A binder for this site had to cover a long, largely greasy surface spread over several helices while accommodating the charged side chains scattered along it. The target was a PucR C-terminal helix-turn-helix domain-containing protein from an unclassified Nocardioides, and the starting design was an 83-residue minibinder.

Target sequence: MTTAPVDEADSPVGLALEGTLHSEVHARLHEILGDIDPQRLELAADALVALFTGWHGAASQLAGDELLDAVRHYRDDEWLAACPLSQVGDGDLATRLRVVRRLIRDQVDACFGTSPSERLLHATFVRGYFDAAGHQLAHRDLHMSRSTYYRMLRRGRARLLAVTGPAL

Starting binder: DKNKAEKFIIKRIIDYIKKMGDKMYKEIKKILKKYFGDQDPDKIEKATEELKYLFFMKFLKMVVGGFSSEFAEFLLKMFKKFL

Backbone model:
Amino acid sequence: MTTAPVDEADSPVGLALEGTLHSEVHARLHEILGDIDPQRLELAADALVALFTGWHGAASQLAGDELLDAVRHYRDDEWLAACPLSQVGDGDLATRLRVVRRLIRDQVDACFGTSPSERLLHATFVRGYFDAAGHQLAHRDLHMSRSTYYRMLRRGRARLLAVTGPAL
Amino acid sequence: DKNKAEKFIIKRIIDYIKKMGDKMYKEIKKILKKYFGDQDPDKIEKATEELKYLFFMKFLKMVVGGFSSEFAEFLLKMFKKFL
């Protein structure tokens, strides 16, 4: 199954992403190449759409992995200052770091739902990564065994990657 | 060295996107030559460049599509600055 697009809100109502991309590709080929057998245009557009669909998932996974790296270094001023995210905002470095940290925190907060199990994953993630206490104190503060705590962190990281990856 | 490691980490996604642009060009051109190799080479090159641009822009939008609007805008700014 092909992934759902990020641009679905900008697409005509009722069109499938692959159909919309196929039409755009077909139109560009027709405009540039002109008098070509319609069957050849159709087959080429099919091949090009398949090619694009194959590239999509890898990039989304990498972006999610970059967010995870930023989460792991949330309290590390030197790492965040060198991160490309901090190099595009306005203001001095301190201002840019505050914005980047807010963006990371808000993105993480948006990735977890409100059910009791989701709230536990979220709290574990916040305590482990954003609070100064670190992993050893976090599991004690949450009243979890060490093994349960690291299982919750693993589930939280998987949740974050699932939410920031390609639409299913 | 910490600074060396951080520079590598920082450039990871940007370097991937740059490599993907080069890959897009090559693979699109290969498909166009397969189906339209009998056509004017200048038209094939123009079609390759225009399709690469179309795919690259859609690719960037899809990369950021799982993030909140504000975070996605910062990611797109980052890509525009470093590409």
């Amino acid at each position: 199954m092909t992934t759902a697009p990020v641009d679905e809100a900008d697409s005509p109502v009722g069109l499938a992403l692959e159909g919309t991309l196929h039409s755009e590709v077909h139109a560009r080929l027709h405009e540039i190449l002109g008098d070509i057998d319609p069957q050849r245009l159709e087959l080429a557009a099919d091949a090009l759409v398949a090619l694009f669909t194959g590239w999509h998932g890898a990039a989304s996974q990498l972006a999610g992995d970059e967010l995870l790296d930023a989460v792991r270094h949330y309290r590390d001023d030197e790492w965040l200052a060198a991160c490309p995210l901090s190099q595009v905002g306005d203001g001095d470095l301190a201002t840019r770091l505050r914005v980047v940290r807010r963006l990371i925190r808000d993105q993480v907060d948006a990735c977890f739902g409100t059910s009791p199990s989701e709230r536990l994953l979220h709290a574990t993630f916040v305590r482990g990564y954003f609070d100064a206490a670190g992993h050893q104190l976090a599991h004690r503060d949450l009243h979890m065994s060490r093994s349960t705590y690291y299982r919750m962190l693993r589930r939280g990281r998987a949740r974050l990657l699932a939410v920031t990856g390609p639409a299913l | 060295d910490k600074n060396k490691a951080e520079k590598f980490i920082i450039k990871r996604i940007i370097d991937y996107i740059k490599k993907m642009g080069d890959k897009m060009y090559k693979e699109i051109k290969k498909i166009l030559k397969k189906y339209f190799g009998d056509q004017d080479p200048d038209k094939i090159e123009k079609a390759t460049e225009e399709l690469k641009y179309l795919f690259f822009m859609k690719f960037l939008k899809m990369v950021v599509g799982g993030f909140s609007s504000e975070f996605a805008e910062f990611l797109l700014k980052m890509f525009k600055k470093f590409l």

Every verdict on binding came from a prediction, and the structures too were computed rather than measured. Each trial made replacements in the best binder so far, called the template.

### Trial 1: Ser68→Thr

With Ser68→Thr, predicted binding was enhanced. This binder loop residue kept its backbone hydrogen bond to target Gln107 and now also rested against it, plausibly through threonine's extra methyl group. The variant became the template.

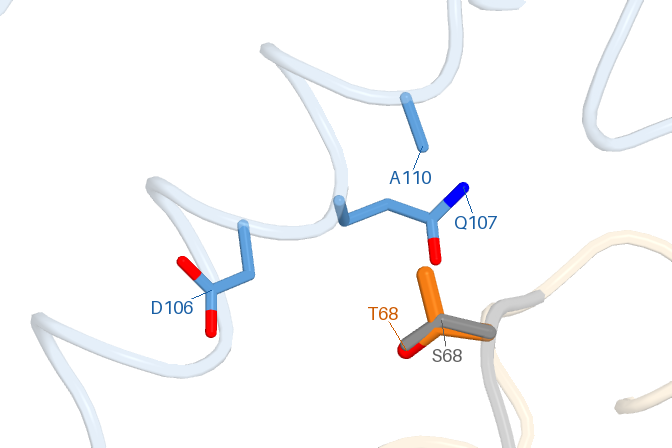
Ser68→Thr, with the old side chain gray, the new one orange, and target Asp106, Gln107 and Ala110 blue. These views use one predicted model apiece and draw its polar contacts as dashes; the text follows the consensus of the predictions, so the two can differ.

### Trial 2: Gln39→Glu

The Gln39→Glu variant's modelled affinity seemed about the same as the template's. Both loop side chains touched target Ile36, and the new charge found no steady partner. Gln39 stayed.

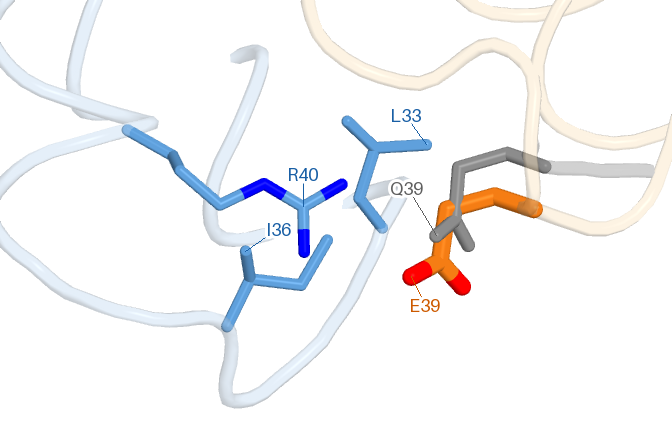
Gln39→Glu beside target Leu33, Ile36 and Arg40.

### Trial 3: Ile31→Val and Phe59→Leu

The variant with Ile31→Val and Phe59→Leu was predicted to bind more strongly. In binder helix 2, the smaller valine kept target Leu48 but gave up Ala47 and Leu51. In helix 3, leucine kept target Ala59 and exchanged Trp55 for Phe52 and His56. The branched side chain may have fitted better there, but neither replacement was tested alone. Both were carried forward.

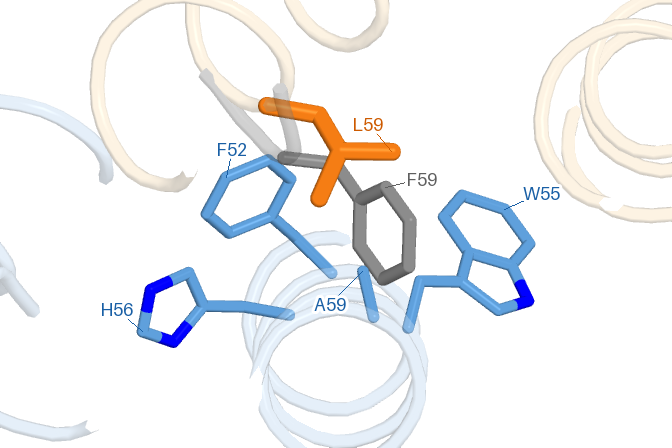
Phe59→Leu among target Phe52, Trp55, His56 and Ala59.

### Trial 4: Lys2→Tyr

The binder with Lys2→Tyr was expected to bind about as avidly as the template. Neither side chain at this helix 1 position held a lasting target contact, which probably explains the indifference. Lys2 stayed.

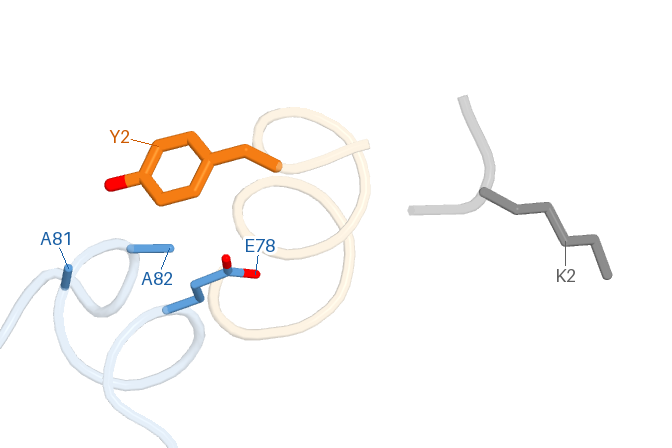
Lys2→Tyr with target Glu78, Ala81 and Ala82, the old binder overlaid on the new pose.

### Trial 5: Asp38→Gly and Met78→Tyr

With Asp38→Gly and Met78→Tyr, computed binding was diminished. Glycine removed a binder loop's salt bridge to target Arg40. In helix 4, the bulkier tyrosine kept target Pro84 but traded Leu85 for Val88. Either change could have been responsible, and both were discarded.

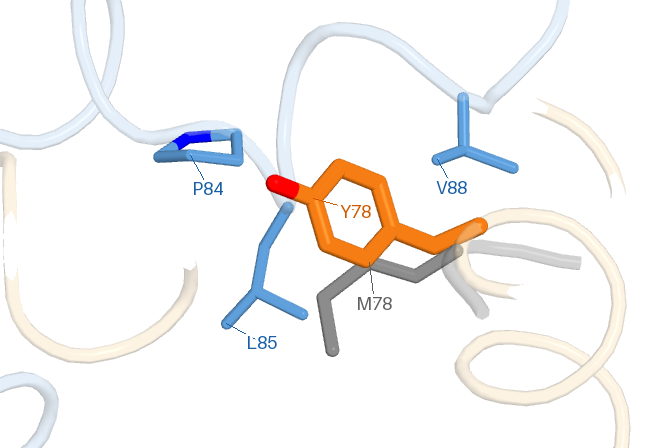
Met78→Tyr beside target Pro84, Leu85 and Val88.

### Trial 6: Met62→Val

The Met62→Val variant's predicted affinity seemed level with the template's. The shorter helix 3 side chain still reached target His56 but not Phe52 or Leu168, suggesting that those contacts were dispensable. Met62 was retained.

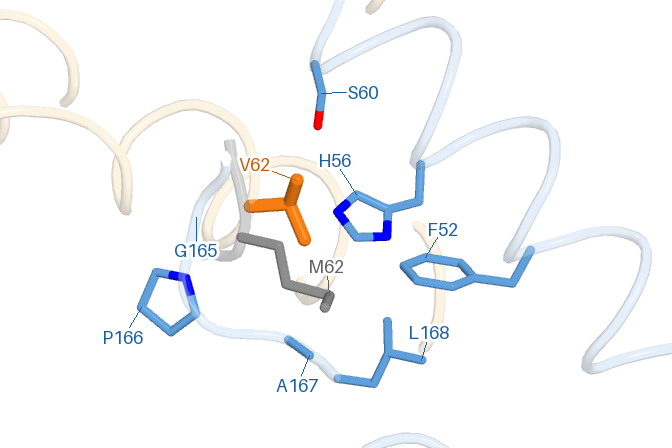
Met62→Val near target Phe52, His56 and Leu168.

### Trial 7: Tyr35→Phe

The Tyr35→Phe variant was predicted to bind about as strongly as the template. This helix 2 residue still lay against target Leu43 and Ala44 and kept its backbone hydrogen bond with Arg40, so the hydroxyl apparently added little. Tyr35 stayed.

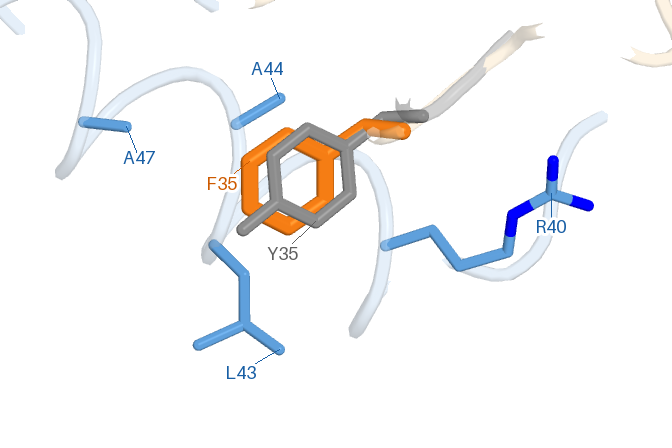
Tyr35→Phe alongside target Arg40, Leu43, Ala44 and Ala47.

### Trial 8: Val63→Arg

The binder with Val63→Arg was expected to bind less avidly than the template. Valine in helix 3 had sat against target Ala59, whereas arginine reached to target Gly57, Ser60, Pro166 and Leu168 without forming a salt bridge. Binder Arg12 also lost its salt bridge to target Glu66. A long, charged side chain perhaps disturbed the fit, and it was dropped.

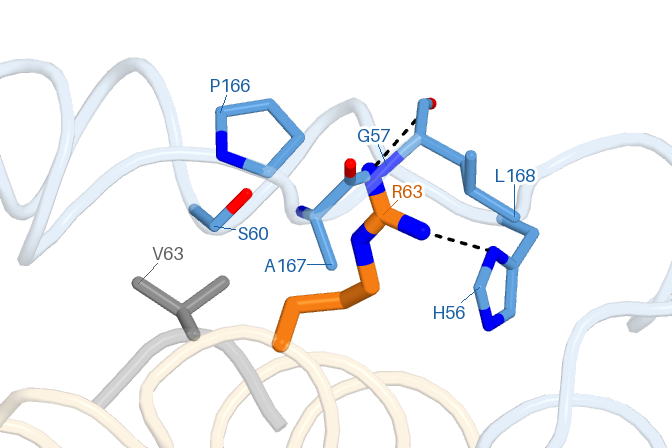
Val63→Arg with target Gly57, Ser60, Pro166 and Leu168, the old binder overlaid on the new pose.

### Trial 9: Tyr16→Phe

With Tyr16→Phe, modelled binding appeared essentially unaffected. Either ring in helix 2 covered target Ala58, Ala59 and Leu62, nonpolar side chains with little use for a hydroxyl. The template stood.

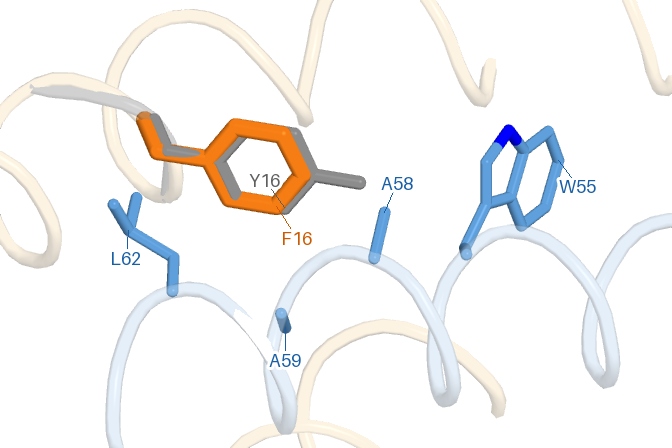
Tyr16→Phe beside target Trp55, Ala58, Ala59 and Leu62.

### Trial 10: Arg12→Gln

The Arg12→Gln variant's computed affinity was lower than the template's. Arginine in helix 2 had formed salt bridges with target Glu66 and Asp69. Neutral glutamine kept the backbone hydrogen bond to Glu66 but lost both bridges and the contact with target Leu62. This acidic patch seemed to prefer a positive partner, and Arg12 stayed.

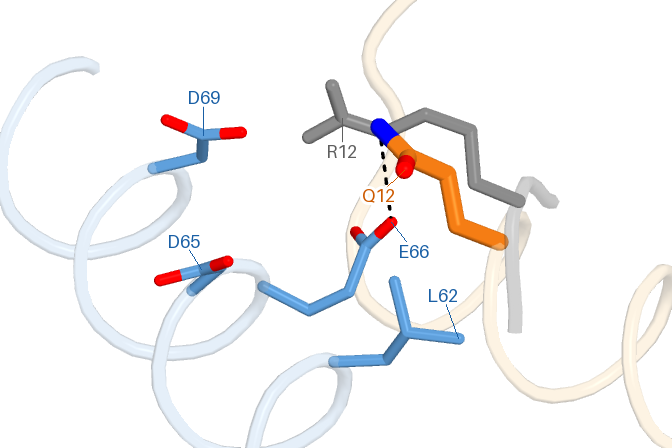
Arg12→Gln near target Leu62, Asp65, Glu66 and Asp69.

### Trial 11: Glu70→Ile and Lys77→Met

The variant with Glu70→Ile and Lys77→Met was predicted to bind less strongly. In helix 4, isoleucine still touched target Leu103 and removed a like charge near Asp106, while methionine lost lysine's contact with target Val88. Elsewhere, binder Arg12 lost its bridge to target Asp69. Such losses may have outweighed any relief of repulsion, but the two replacements could not be judged separately. Neither was kept.

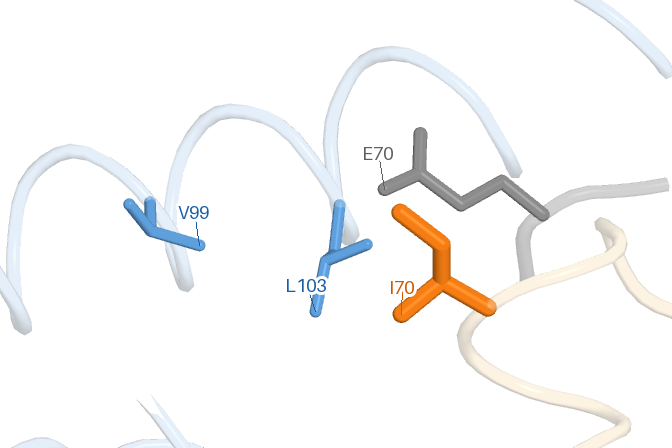
Glu70→Ile beside target Val99 and Leu103.

### Trial 12: Met20→Leu

The binder with Met20→Leu was expected to bind more avidly than the template. Both helix 2 side chains leaned on target Trp55, so the local contacts did not explain the gain. Leucine's lower flexibility may have helped, as may a new backbone hydrogen bond between binder Lys11 and target Glu66. Leu20 joined the template.

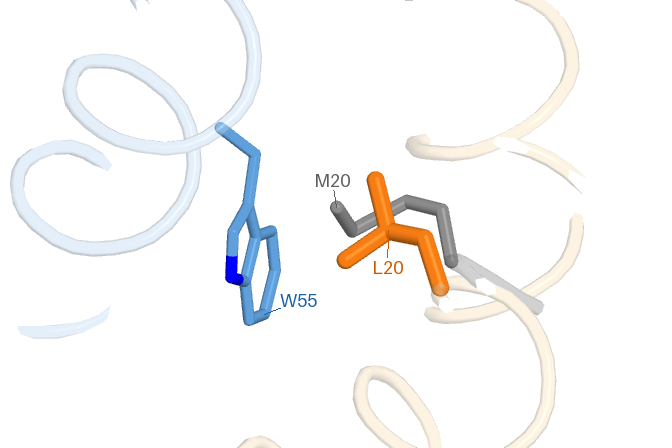
Met20→Leu next to target Trp55.

### Trial 13: Lys46→Ala

With Lys46→Ala, predicted binding appeared about unchanged. Lysine in helix 3 had rested on target Ile32, which alanine only grazed, so that contact probably contributed little. Lys46 remained.

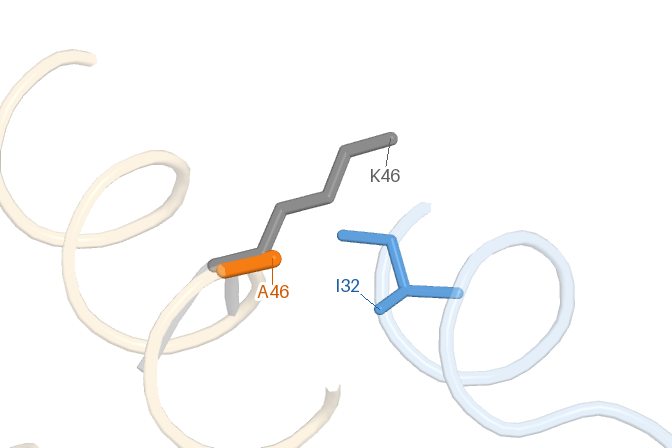
Lys46→Ala next to target Ile32.

### Trial 14: Leu54→Phe

The Leu54→Phe variant's modelled affinity seemed to match the template's. The larger helix 3 side chain kept target Glu24 and added Leu21 and Arg28, but binder Leu51 lost target Val25 and binder Phe67 lost target Leu67. Gains and losses may have cancelled, and Leu54 stayed.

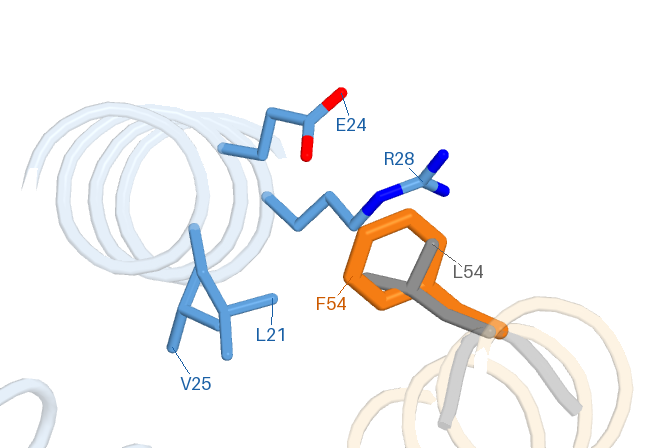
Leu54→Phe among target Leu21, Glu24, Val25 and Arg28.

### Trial 15: Phe67→Leu

The Phe67→Leu variant was predicted to bind less strongly. From a binder loop, the ring had spanned target Ala63, Leu67, Gln107 and Thr164, whereas leucine reached only Gln107. Neighbouring binder Gly66 also lost its backbone hydrogen bond to that glutamine. Leucine was probably too small for the space and was not kept.

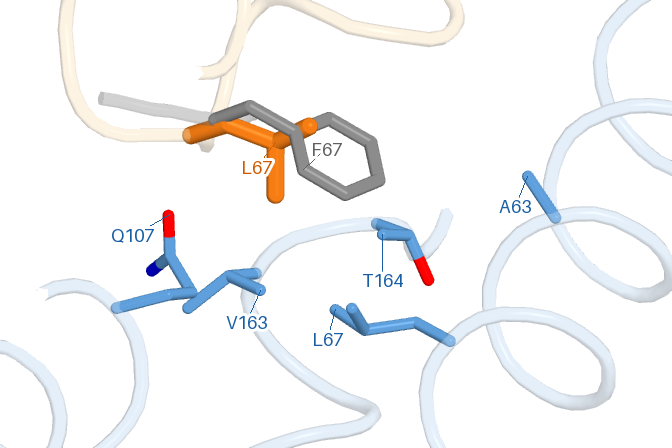
Phe67→Leu among target Ala63, Leu67, Gln107 and Thr164.

### Trial 16: Met78→Glu

The binder with Met78→Glu was expected to bind less avidly than the template. Methionine in helix 4 had nestled against target Pro84, Leu85 and Val88, while glutamate held no steady contact. That greasy patch presumably offered nothing to repay stripping water from a carboxylate. Met78 stayed.

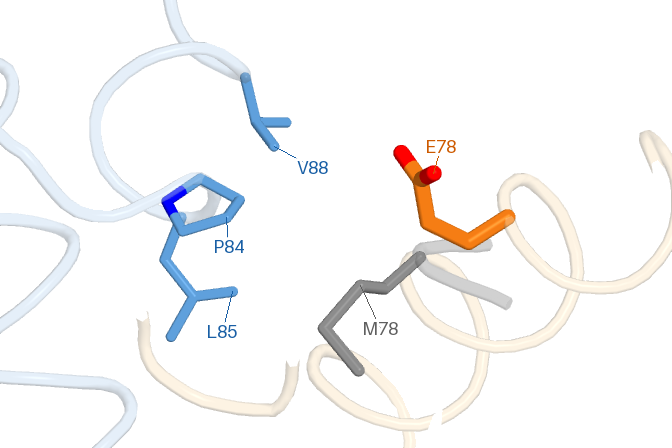
Met78→Glu beside target Pro84, Leu85 and Val88.

### Trial 17: Phe71→Met

With Phe71→Met, computed binding appeared largely unaffected. Methionine in helix 4 kept target Leu85 and Leu103 but lost Leu67 and Gln107. A flexible hydrophobic side chain apparently sufficed, though the template kept Phe71.

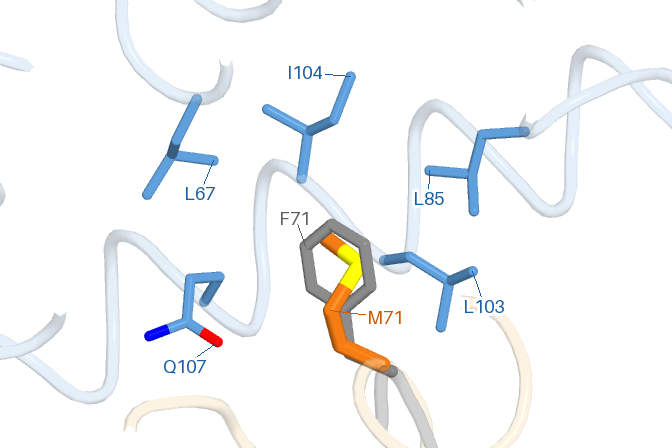
Phe71→Met among target Leu67, Leu85, Leu103 and Gln107.

### What the predictions favored

The best design came from trial 12 and carried Met20→Leu, Ile31→Val, Phe59→Leu and Ser68→Thr. It was predicted to bind far better than the starting design, with a confidently modelled interface.

Final binder: DKNKAEKFIIKRIIDYIKKLGDKMYKEIKKVLKKYFGDQDPDKIEKATEELKYLFFMKLLKMVVGGFTSEFAEFLLKMFKKFL

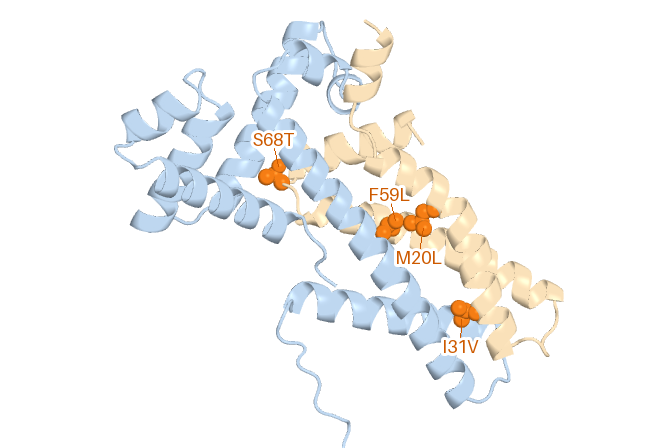
The final complex, with the target pale blue, the binder pale orange and side chains that differ from the start as orange spheres.

The predictions favored a broad hydrophobic face with side chains sized to fit. At its centre, binder Leu20, Val31, Phe55 and Leu59 covered target Leu48, Phe52, Trp55 and His56, although Phe55 was never varied and Val31 and Leu59 were tested only together. The binder did better with compact valine than arginine at 63, an aromatic ring than leucine at 67, and nonpolar methionine than glutamate at 78.

Among polar contacts, the predictions favored arginine at binder position 12, facing target Glu66 and Asp69, and threonine at 68, against target Gln107. Binder positions 2, 16, 35, 39, 46, 54, 62 and 71 tolerated the replacements tried without benefiting. The changes to avoid were neutralizing position 12, shrinking 67, putting charge at 63 or 78, and the pairs Asp38→Gly with Met78→Tyr and Glu70→Ile with Lys77→Met.